Biochemist: The target is an RCK N-terminal domain-containing protein from Bacilli.

Target sequence: MANSHQQQSFAVLGLGKFGMALPMALLQADQDVFLVIDSNEEVVNDVAHLVTHAVIADATDEDELRDLDIGSFDHVFVTMGENVEGSIITTMLAKKIGAPDVTTRANN

Starting nanobody, numbered sequentially along the chain: QVQLVESGGGLVQAGGSLRLSCAASGSISSAIAAGWYRQAPGKQRELVAAISSLGSINYADSVKGRFTLSRDNAKNTVYLQMNSLKPEDTAVYYCNVFSRRDYWGQGTQVTVSS

In silico complex, binder last:
């Protein structure tokens, strides 16, 4: 019997070089649904022990974001830091797909 | 609601193999993630292996090269082939399917004797 919560769902798209700190800071008190994606397998492996779900994916690819159902998440964070072009593209795609709350964070 | 039925656990000697199966009552091909987690006594539950809706697979470092995750979309089943088993792999193994929420199986015990 699984515990059911009325909590919010979070997706973090890209982890940049400071990306692990963002999931830890935002959701440390929340033990619920959290998806993190990054195109770098090593980054995904590093975060997989800290979050419920970590997936290797290209956040700038609209089809991949749709297949991951990004629009169904209550909050989407775009944290691709050093990749400014990727951050802009991913932010636009998340909004286009229908995510209700999209926040983009710069590395600095 | 998705129901998950796990099978294939048991007792095996170190170096042996087991194959876990997880049959889902609904489609898993569109799930954001499906896979296996494990929890040893006194430890936190940890990822073993998961496959995304994109087909990408993520393995815990401790099982890479020894465990293989596969999915049969027609049967809505996820498999975990566990080879070269070590006593450290002893745990309850849980199937997980993530769509809009997490669905968990009841767990199947895997015990690896030295």
């Amino acid at each position: 019997m699984a515990n059911s919560h009325q909590q919010q769902s979070f997706a973090v798209l890209g982890l940049g070089k400071f990306g692990m700190a963002l999931p830890m800071a935002l959701l440390q008190a929340d033990q619920d649904v959290f998806l993190v994606i990054d195109s770098n397998e090593e980054v995904v492996n590093d975060v997989a022990h800290l979050v419920t779900h970590a997936v290797i994916a290209d956040a700038t690819d609209e089809d991949e974001l749709r297949d991951l159902d990004i629009g169904s998440f209550d909050h989407v964070f775009v944290t691709m830091g050093e990749n400014v072009e990727g951050s802009i593209i991913t932010t636009m795609l998340a909004k286009k797909i229908g995510a209700p709350d999209v926040t983009t964070r710069a590395n600095n | 609601q998705v129901q998950l039925v796990e099978s294939g656990g048991g007792l095996v000697q170190a170096g042996g193999s087991l194959r876990l199966s997880c049959a889902a009552s609904g489609s898993i091909s569109s799930a954001i993630a499906a896979g296996w987690y494990r929890q040893a006594p006194g430890k936190q539950r940890e990822l073993v292996a998961a496959i995304s809706s994109l087909g990408s697979i993520n393995y815990a470092d401790s099982v890479k090269g020894r465990f293989t995750l596969s999915r049969d979309n027609a049967k809505n089943t996820v498999y975990l082939q566990m080879n070269s088993l070590k006593p450290e792999d002893t745990a309850v193994y849980y199937c997980n399917v993530f769509s809009r929420r997490d669905y968990w199986g009841q767990g199947t015990q895997v015990t690896v004797s030295s």

Structural biologist: All structures and binding effects here are model predictions, so experiments might show something different.

Biochemist: The first step is I32L in the binder's CDR1, where isoleucine rests against the target's L35, L68, D69 and F73. What happens?

Structural biologist: Predicted binding is much weaker, and the starting design remains the baseline. No reliable bound arrangement emerges. Leucine is the same size but branches farther from the backbone, so this mostly hydrophobic patch probably selects for shape.

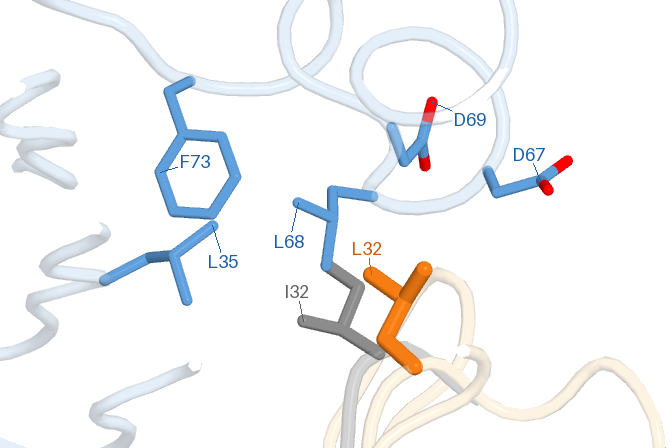
I32L beside target L35, D67, L68, D69 and F73, with the old side chain gray, the new one orange and target residues blue. These views use one predicted model apiece and draw its polar contacts as dashes; the text goes by what most predictions agree on, which may be fewer bonds.

Biochemist: What about L54I with R100H? In CDR2, L54 touches target A57, E64, D67 and L68. In CDR3, R100 forms a salt bridge with target D69 and meets S72.

Structural biologist: The pair gives stronger predicted binding and becomes the baseline. I54 keeps target A57 and E64, while H100 hydrogen-bonds to target D69 and lies against it, S72 and F73. Binder S56 also gains contact with target I56. Histidine's ring may suit this mixed polar and aromatic surface, though either substitution could be responsible.

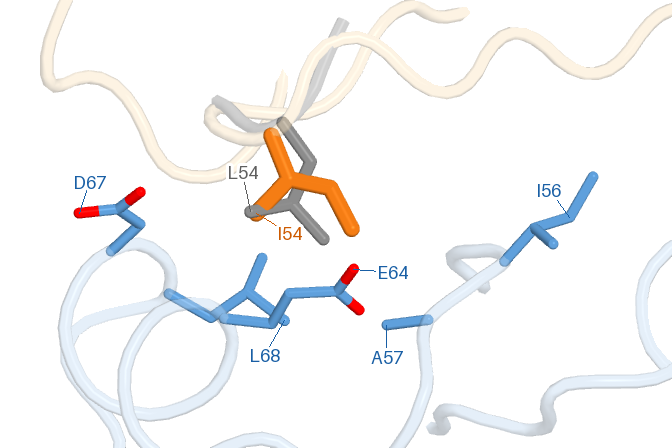
L54I with target I56, A57, E64, D67 and L68.

Biochemist: Next come I54S, I57F and D102Q. Binder I54 contacts target A57 and E64, binder I57 grazes target I56, and D102 in CDR3 hydrogen-bonds to target H53.

Structural biologist: Together they leave predicted binding far weaker, with no dependable placement for the nanobody. Lost nonpolar contact at 54 or a disturbed bond at 102 might contribute, but the effects cannot be separated.

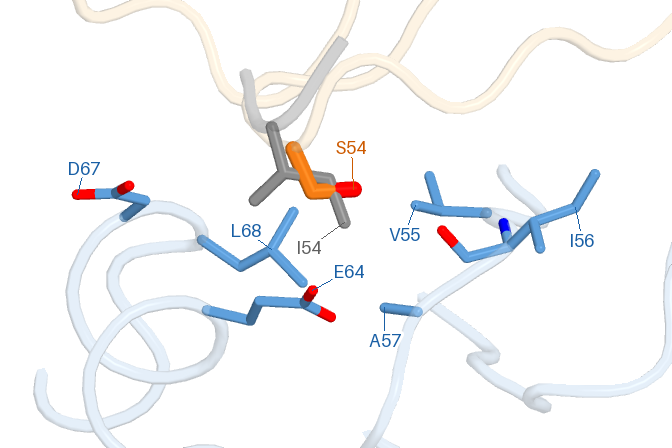
I54S overlaid on the baseline pose, near target V55, I56, A57, E64, D67 and L68.

Biochemist: How do F98L, H100E and D102N fare in CDR3? F98 sits against target V33, H53 and F73, while H100 and D102 hydrogen-bond to target D69 and H53, respectively.

Structural biologist: Binding is predicted to be much weaker, and the complex is too uncertain to assign contacts. Plausibly, leucine covers less of the patch and glutamate repels target D69.

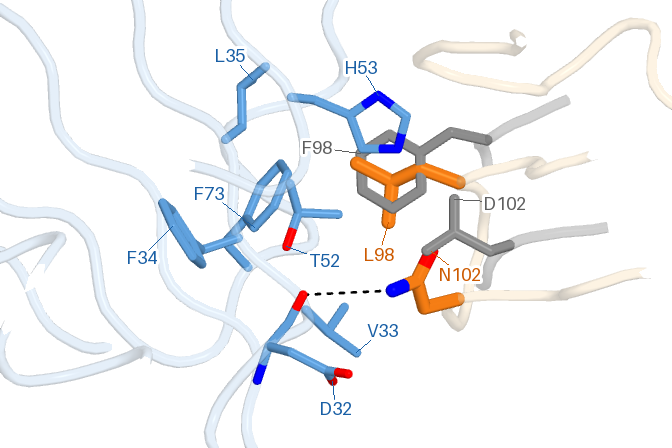
F98L and D102N with target D32, V33, F34, L35, T52, H53 and F73.

Biochemist: And S53D, S56T and Y59K in CDR2? Binder S53 and S56 hydrogen-bond to the target backbone at D67 and I56, respectively, and Y59 brushes target N45.

Structural biologist: This variant has far weaker predicted binding and no trustworthy pose. Aspartate would bring negative charge close to the target's acidic D67, which is one possible cause.

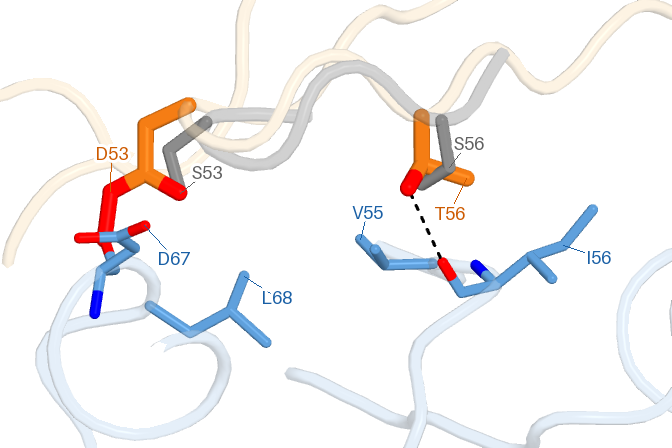
S56T and S53D near target V55, I56, D67 and L68.

Biochemist: Suppose those same backbone-bonding serines change through S53T and S56T, along with I57Y, where the binder's isoleucine only skims target I56.

Structural biologist: Predicted binding is weaker, so the baseline holds. Binder T53 touches target D67 and L68, and T56 touches target I56, but both backbone hydrogen bonds are gone. Binder Y57 finds no consistent partner. The added methyl groups may turn the hydroxyls away from their partners, although the tyrosine could also matter.

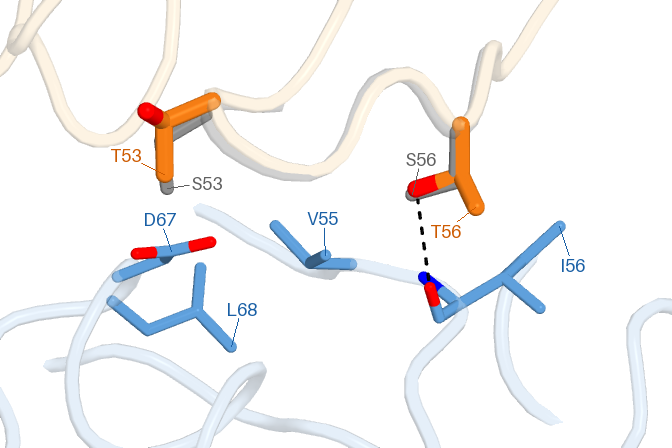
S56T and S53T beside target V55, I56, D67 and L68.

Biochemist: What does F98P do alone, replacing the ring that meets target V33, H53 and F73?

Structural biologist: It makes predicted binding much weaker, leaving the nanobody's position unresolved. Proline removes the aromatic surface and constrains the backbone, and either could be costly.

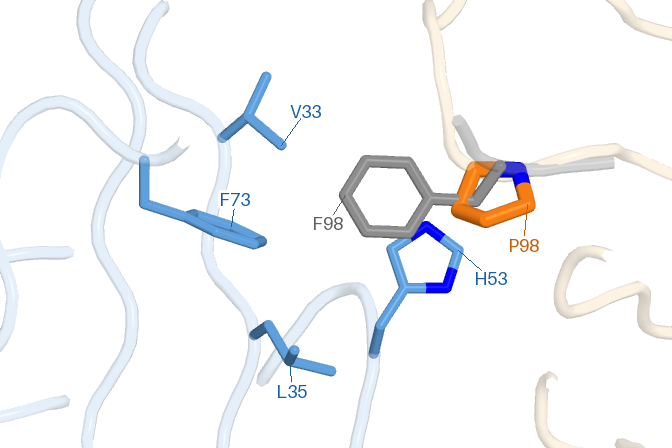
F98P superimposed on the baseline pose, with target V33, L35, H53 and F73.

Biochemist: And I54P, where the binder's isoleucine lies against target A57 and E64?

Structural biologist: Predicted binding is essentially unchanged, and the baseline keeps isoleucine. P54 meets target E64, D67 and L68. Binder S53, N58 and D102 gain packing against target D67, I56 and H53, respectively, but binder S56 loses its backbone hydrogen bond. The gains and losses may cancel.

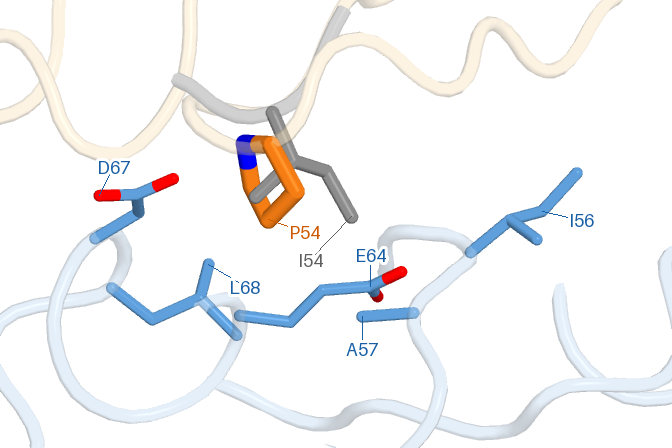
I54P among target I56, A57, E64, D67 and L68.

Biochemist: The next step combines S52R, S56R and N96D. Binder S52 touches target V55, S56 bonds to the backbone of target I56, and N96 has only glancing contact with target H53.

Structural biologist: Much weaker binding is predicted, without a convincing complex. Both serines sit against a target strand, where there is probably little room for arginines. The contribution of N96D is unclear.

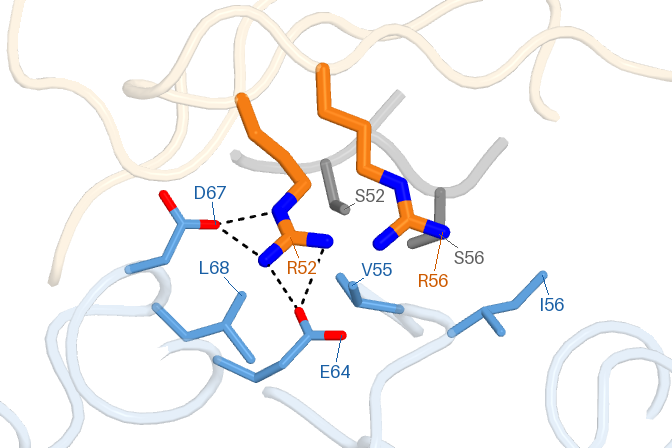
S52R and S56R with target V55, I56, E64, D67 and L68.

Biochemist: What about F98A, again at the ring facing target V33, H53 and F73?

Structural biologist: Predicted binding is far weaker, with no well-defined pose. Alanine lacks proline's backbone constraint, so losing the large side chain seems sufficient to undermine the interface.

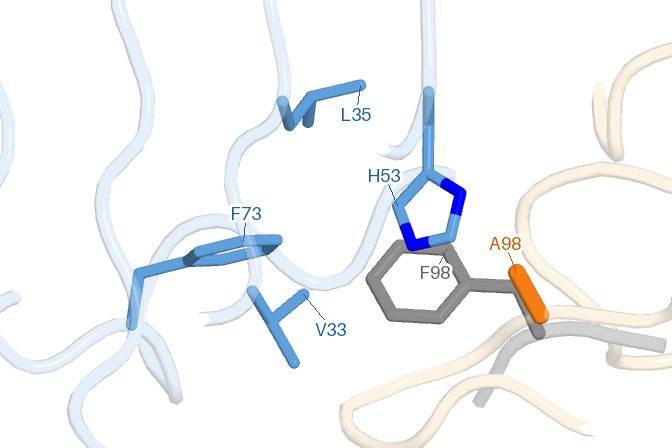
F98A facing target V33, L35, H53 and F73.

Biochemist: How does I54V compare with the baseline, whose isoleucine contacts target A57 and E64?

Structural biologist: Predicted binding is stronger, and V54 joins H100 in the baseline. Valine keeps target E64 and exchanges A57 for L68. Being a carbon shorter, it may settle more comfortably against this helix. Proline also reaches target L68, but valine does so while preserving binder S56's hydrogen bond.

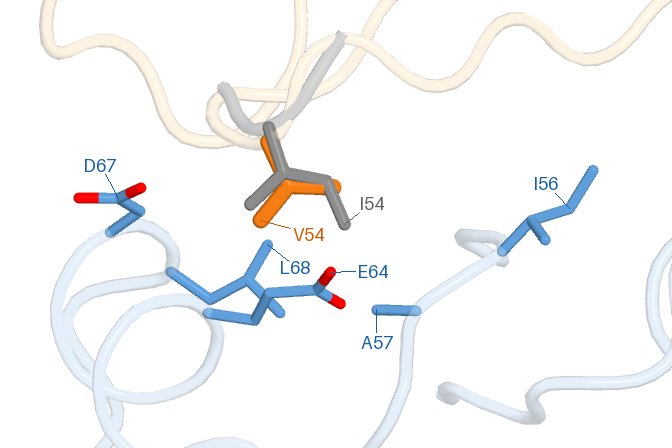
I54V beside target I56, A57, E64, D67 and L68.

Biochemist: Now take H100E alone. The histidine hydrogen-bonds to target D69 and also touches S72 and F73.

Structural biologist: That gives much weaker predicted binding and no reliable docking. Repulsion from target D69 is a likely reason: arginine and histidine can donate a hydrogen bond to that carboxylate, whereas charged glutamate cannot.

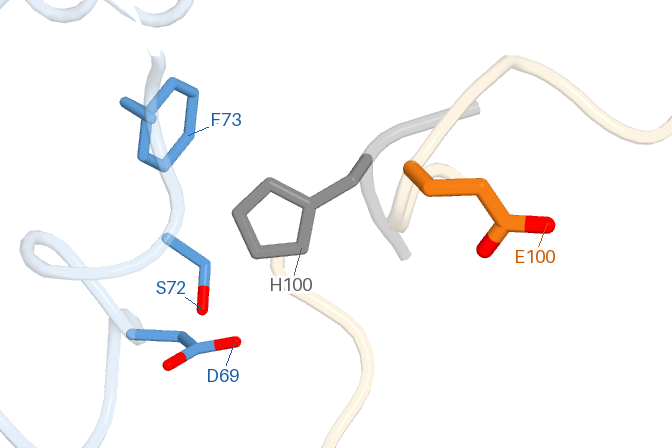
H100E laid over the baseline pose, near target D69, S72 and F73.

Biochemist: What follows from S56F with F98G? The serine bonds to the backbone of target I56, and the phenylalanine covers target V33, H53 and F73.

Structural biologist: Predicted binding becomes far weaker, and the contacts cannot be read with confidence. Glycine presumably leaves the same gap as alanine, while phenylalanine at 56 has no hydroxyl to offer the target backbone.

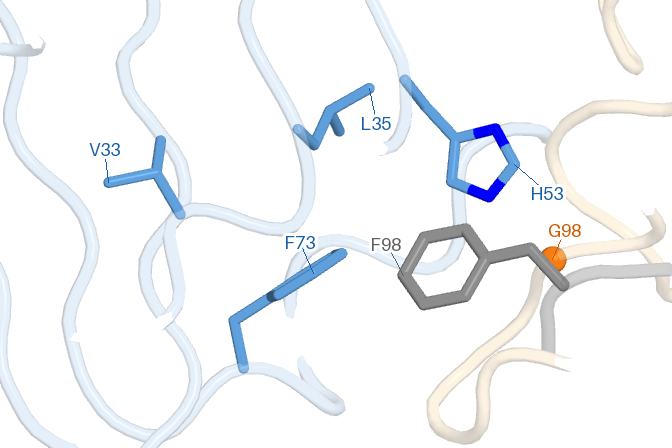
F98G with target V33, L35, H53 and F73.

Biochemist: Consider S53T, V54L and D102E. Binder S53 bonds to the backbone of target D67, V54 touches target E64 and L68, and D102 bonds to target H53.

Structural biologist: The set yields much weaker predicted binding, with an uncertain pose. Each substitution keeps the chemistry but adds a carbon, so crowding may be involved. Leucine is accommodated at 54 in the starting design, making it an unlikely sole cause.

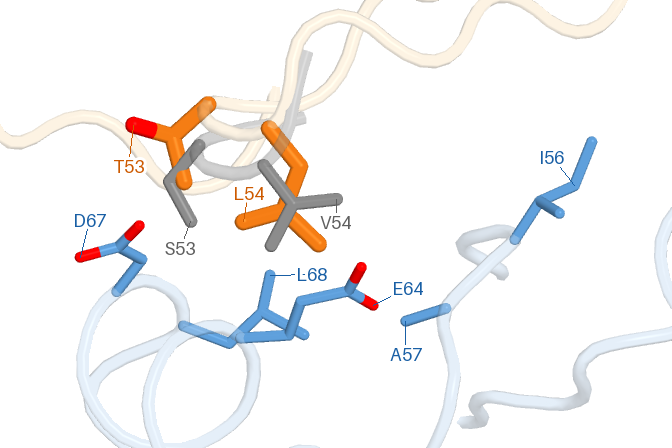
V54L and S53T near target I56, A57, E64, D67 and L68.

Biochemist: And S56L by itself? That serine both rests on target I56 and hydrogen-bonds to its backbone.

Structural biologist: Binding is predicted to be far weaker. Leucine still touches target I56, but the hydrogen bond disappears. This suggests that the small side chain and its hydroxyl are worth more here than extra hydrophobic surface.

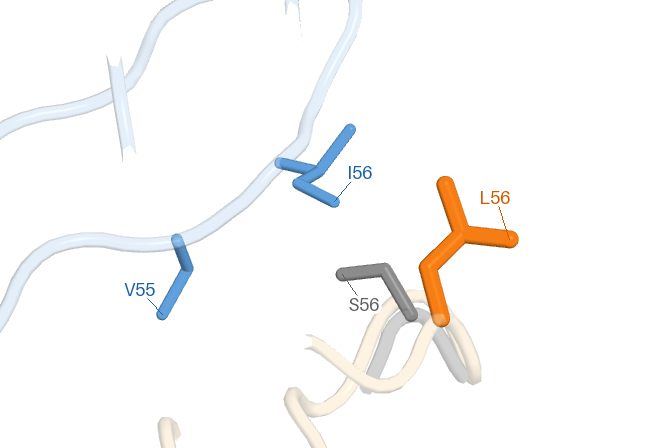
S56L beside target V55 and I56.

Biochemist: What about S53T, V54D and S56N? The serines bond to the target backbone at D67 and I56, and the valine meets target E64 and L68.

Structural biologist: Predicted binding is much weaker, and no credible arrangement appears. Aspartate would face an acidic and a hydrophobic residue, probably suiting neither, and both backbone bonds may be disturbed.

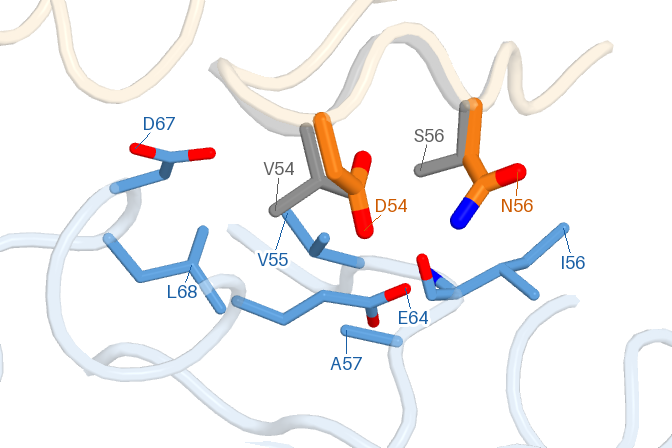
V54D and S56N overlaid on the baseline pose, with target V55, I56, A57, E64, D67 and L68.

Biochemist: How do A33T, S99T and R101Y fare? In CDR1, A33 lightly touches target H53. In CDR3, S99 has no persistent target contact and R101 grazes target Q7.

Structural biologist: Predicted binding is stronger, and all three enter the baseline. Binder T33 now hydrogen-bonds to target H53, and framework W104 gains contact with target T52. Binder T99 still lacks a steady partner, and Y101 only brushes target Q7. The new hydrogen bond is a plausible explanation, but no variant isolates it.

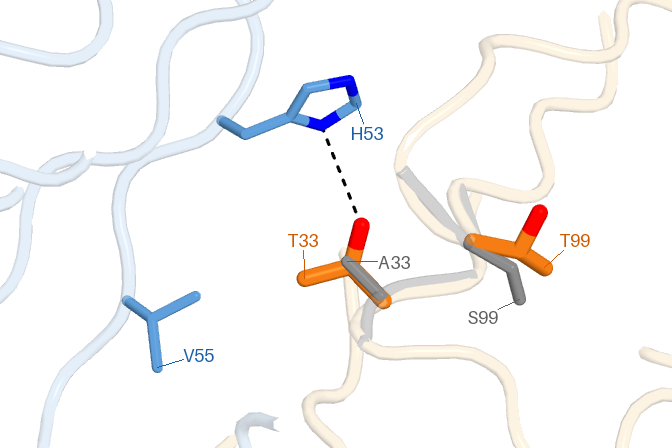
A33T and S99T with target H53 and V55.

Biochemist: Which design is best overall?

Structural biologist: The one carrying A33T, L54V, S99T, R100H and R101Y. Its predicted binding is much stronger than the starting design's, and its interface is modelled with confidence.

Its sequence: QVQLVESGGGLVQAGGSLRLSCAASGSISSAITAGWYRQAPGKQRELVAAISSVGSINYADSVKGRFTLSRDNAKNTVYLQMNSLKPEDTAVYYCNVFTHYDYWGQGTQVTVSS

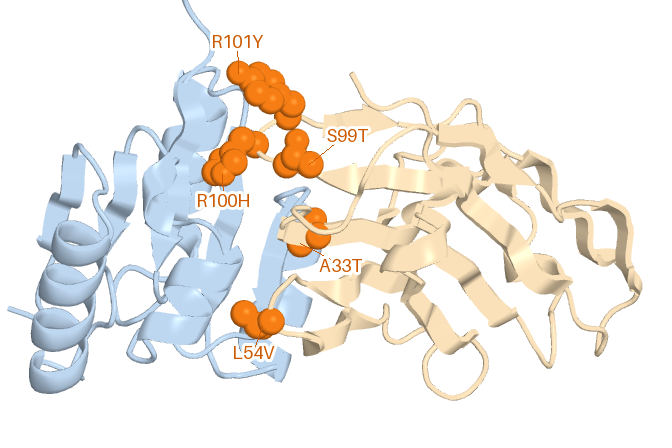
The whole final complex, with the target pale blue, the binder pale orange and side chains that differ from the start as orange spheres.

Biochemist: So what does this target want from a binder?

Structural biologist: The predictions favor closely fitting hydrophobic side chains around target F73: isoleucine at binder position 32, also reaching target L35 and L68, and phenylalanine at 98, reaching target V33 and H53. In CDR2 they favor a compact nonpolar residue at 54, preferably valine, and serines at 53 and 56 that hydrogen-bond to the target backbone. The evidence is firmer for 56, since 53 never changes alone.

Among polar partners, the favored design offers histidine at 100 to target D69, and threonine at 33 and aspartate at 102 to target H53. Its framework adds Y37 and W104 against target T52, and a salt bridge from K64 to target E41, though no step tests these.

The predictions argue against leucine at 32, shrinking the side chain at 98, bulk at 56 and negative charge at 100. More tentatively, they also disfavor acidic residues at 53 and 54, which face the target's E64 and D67.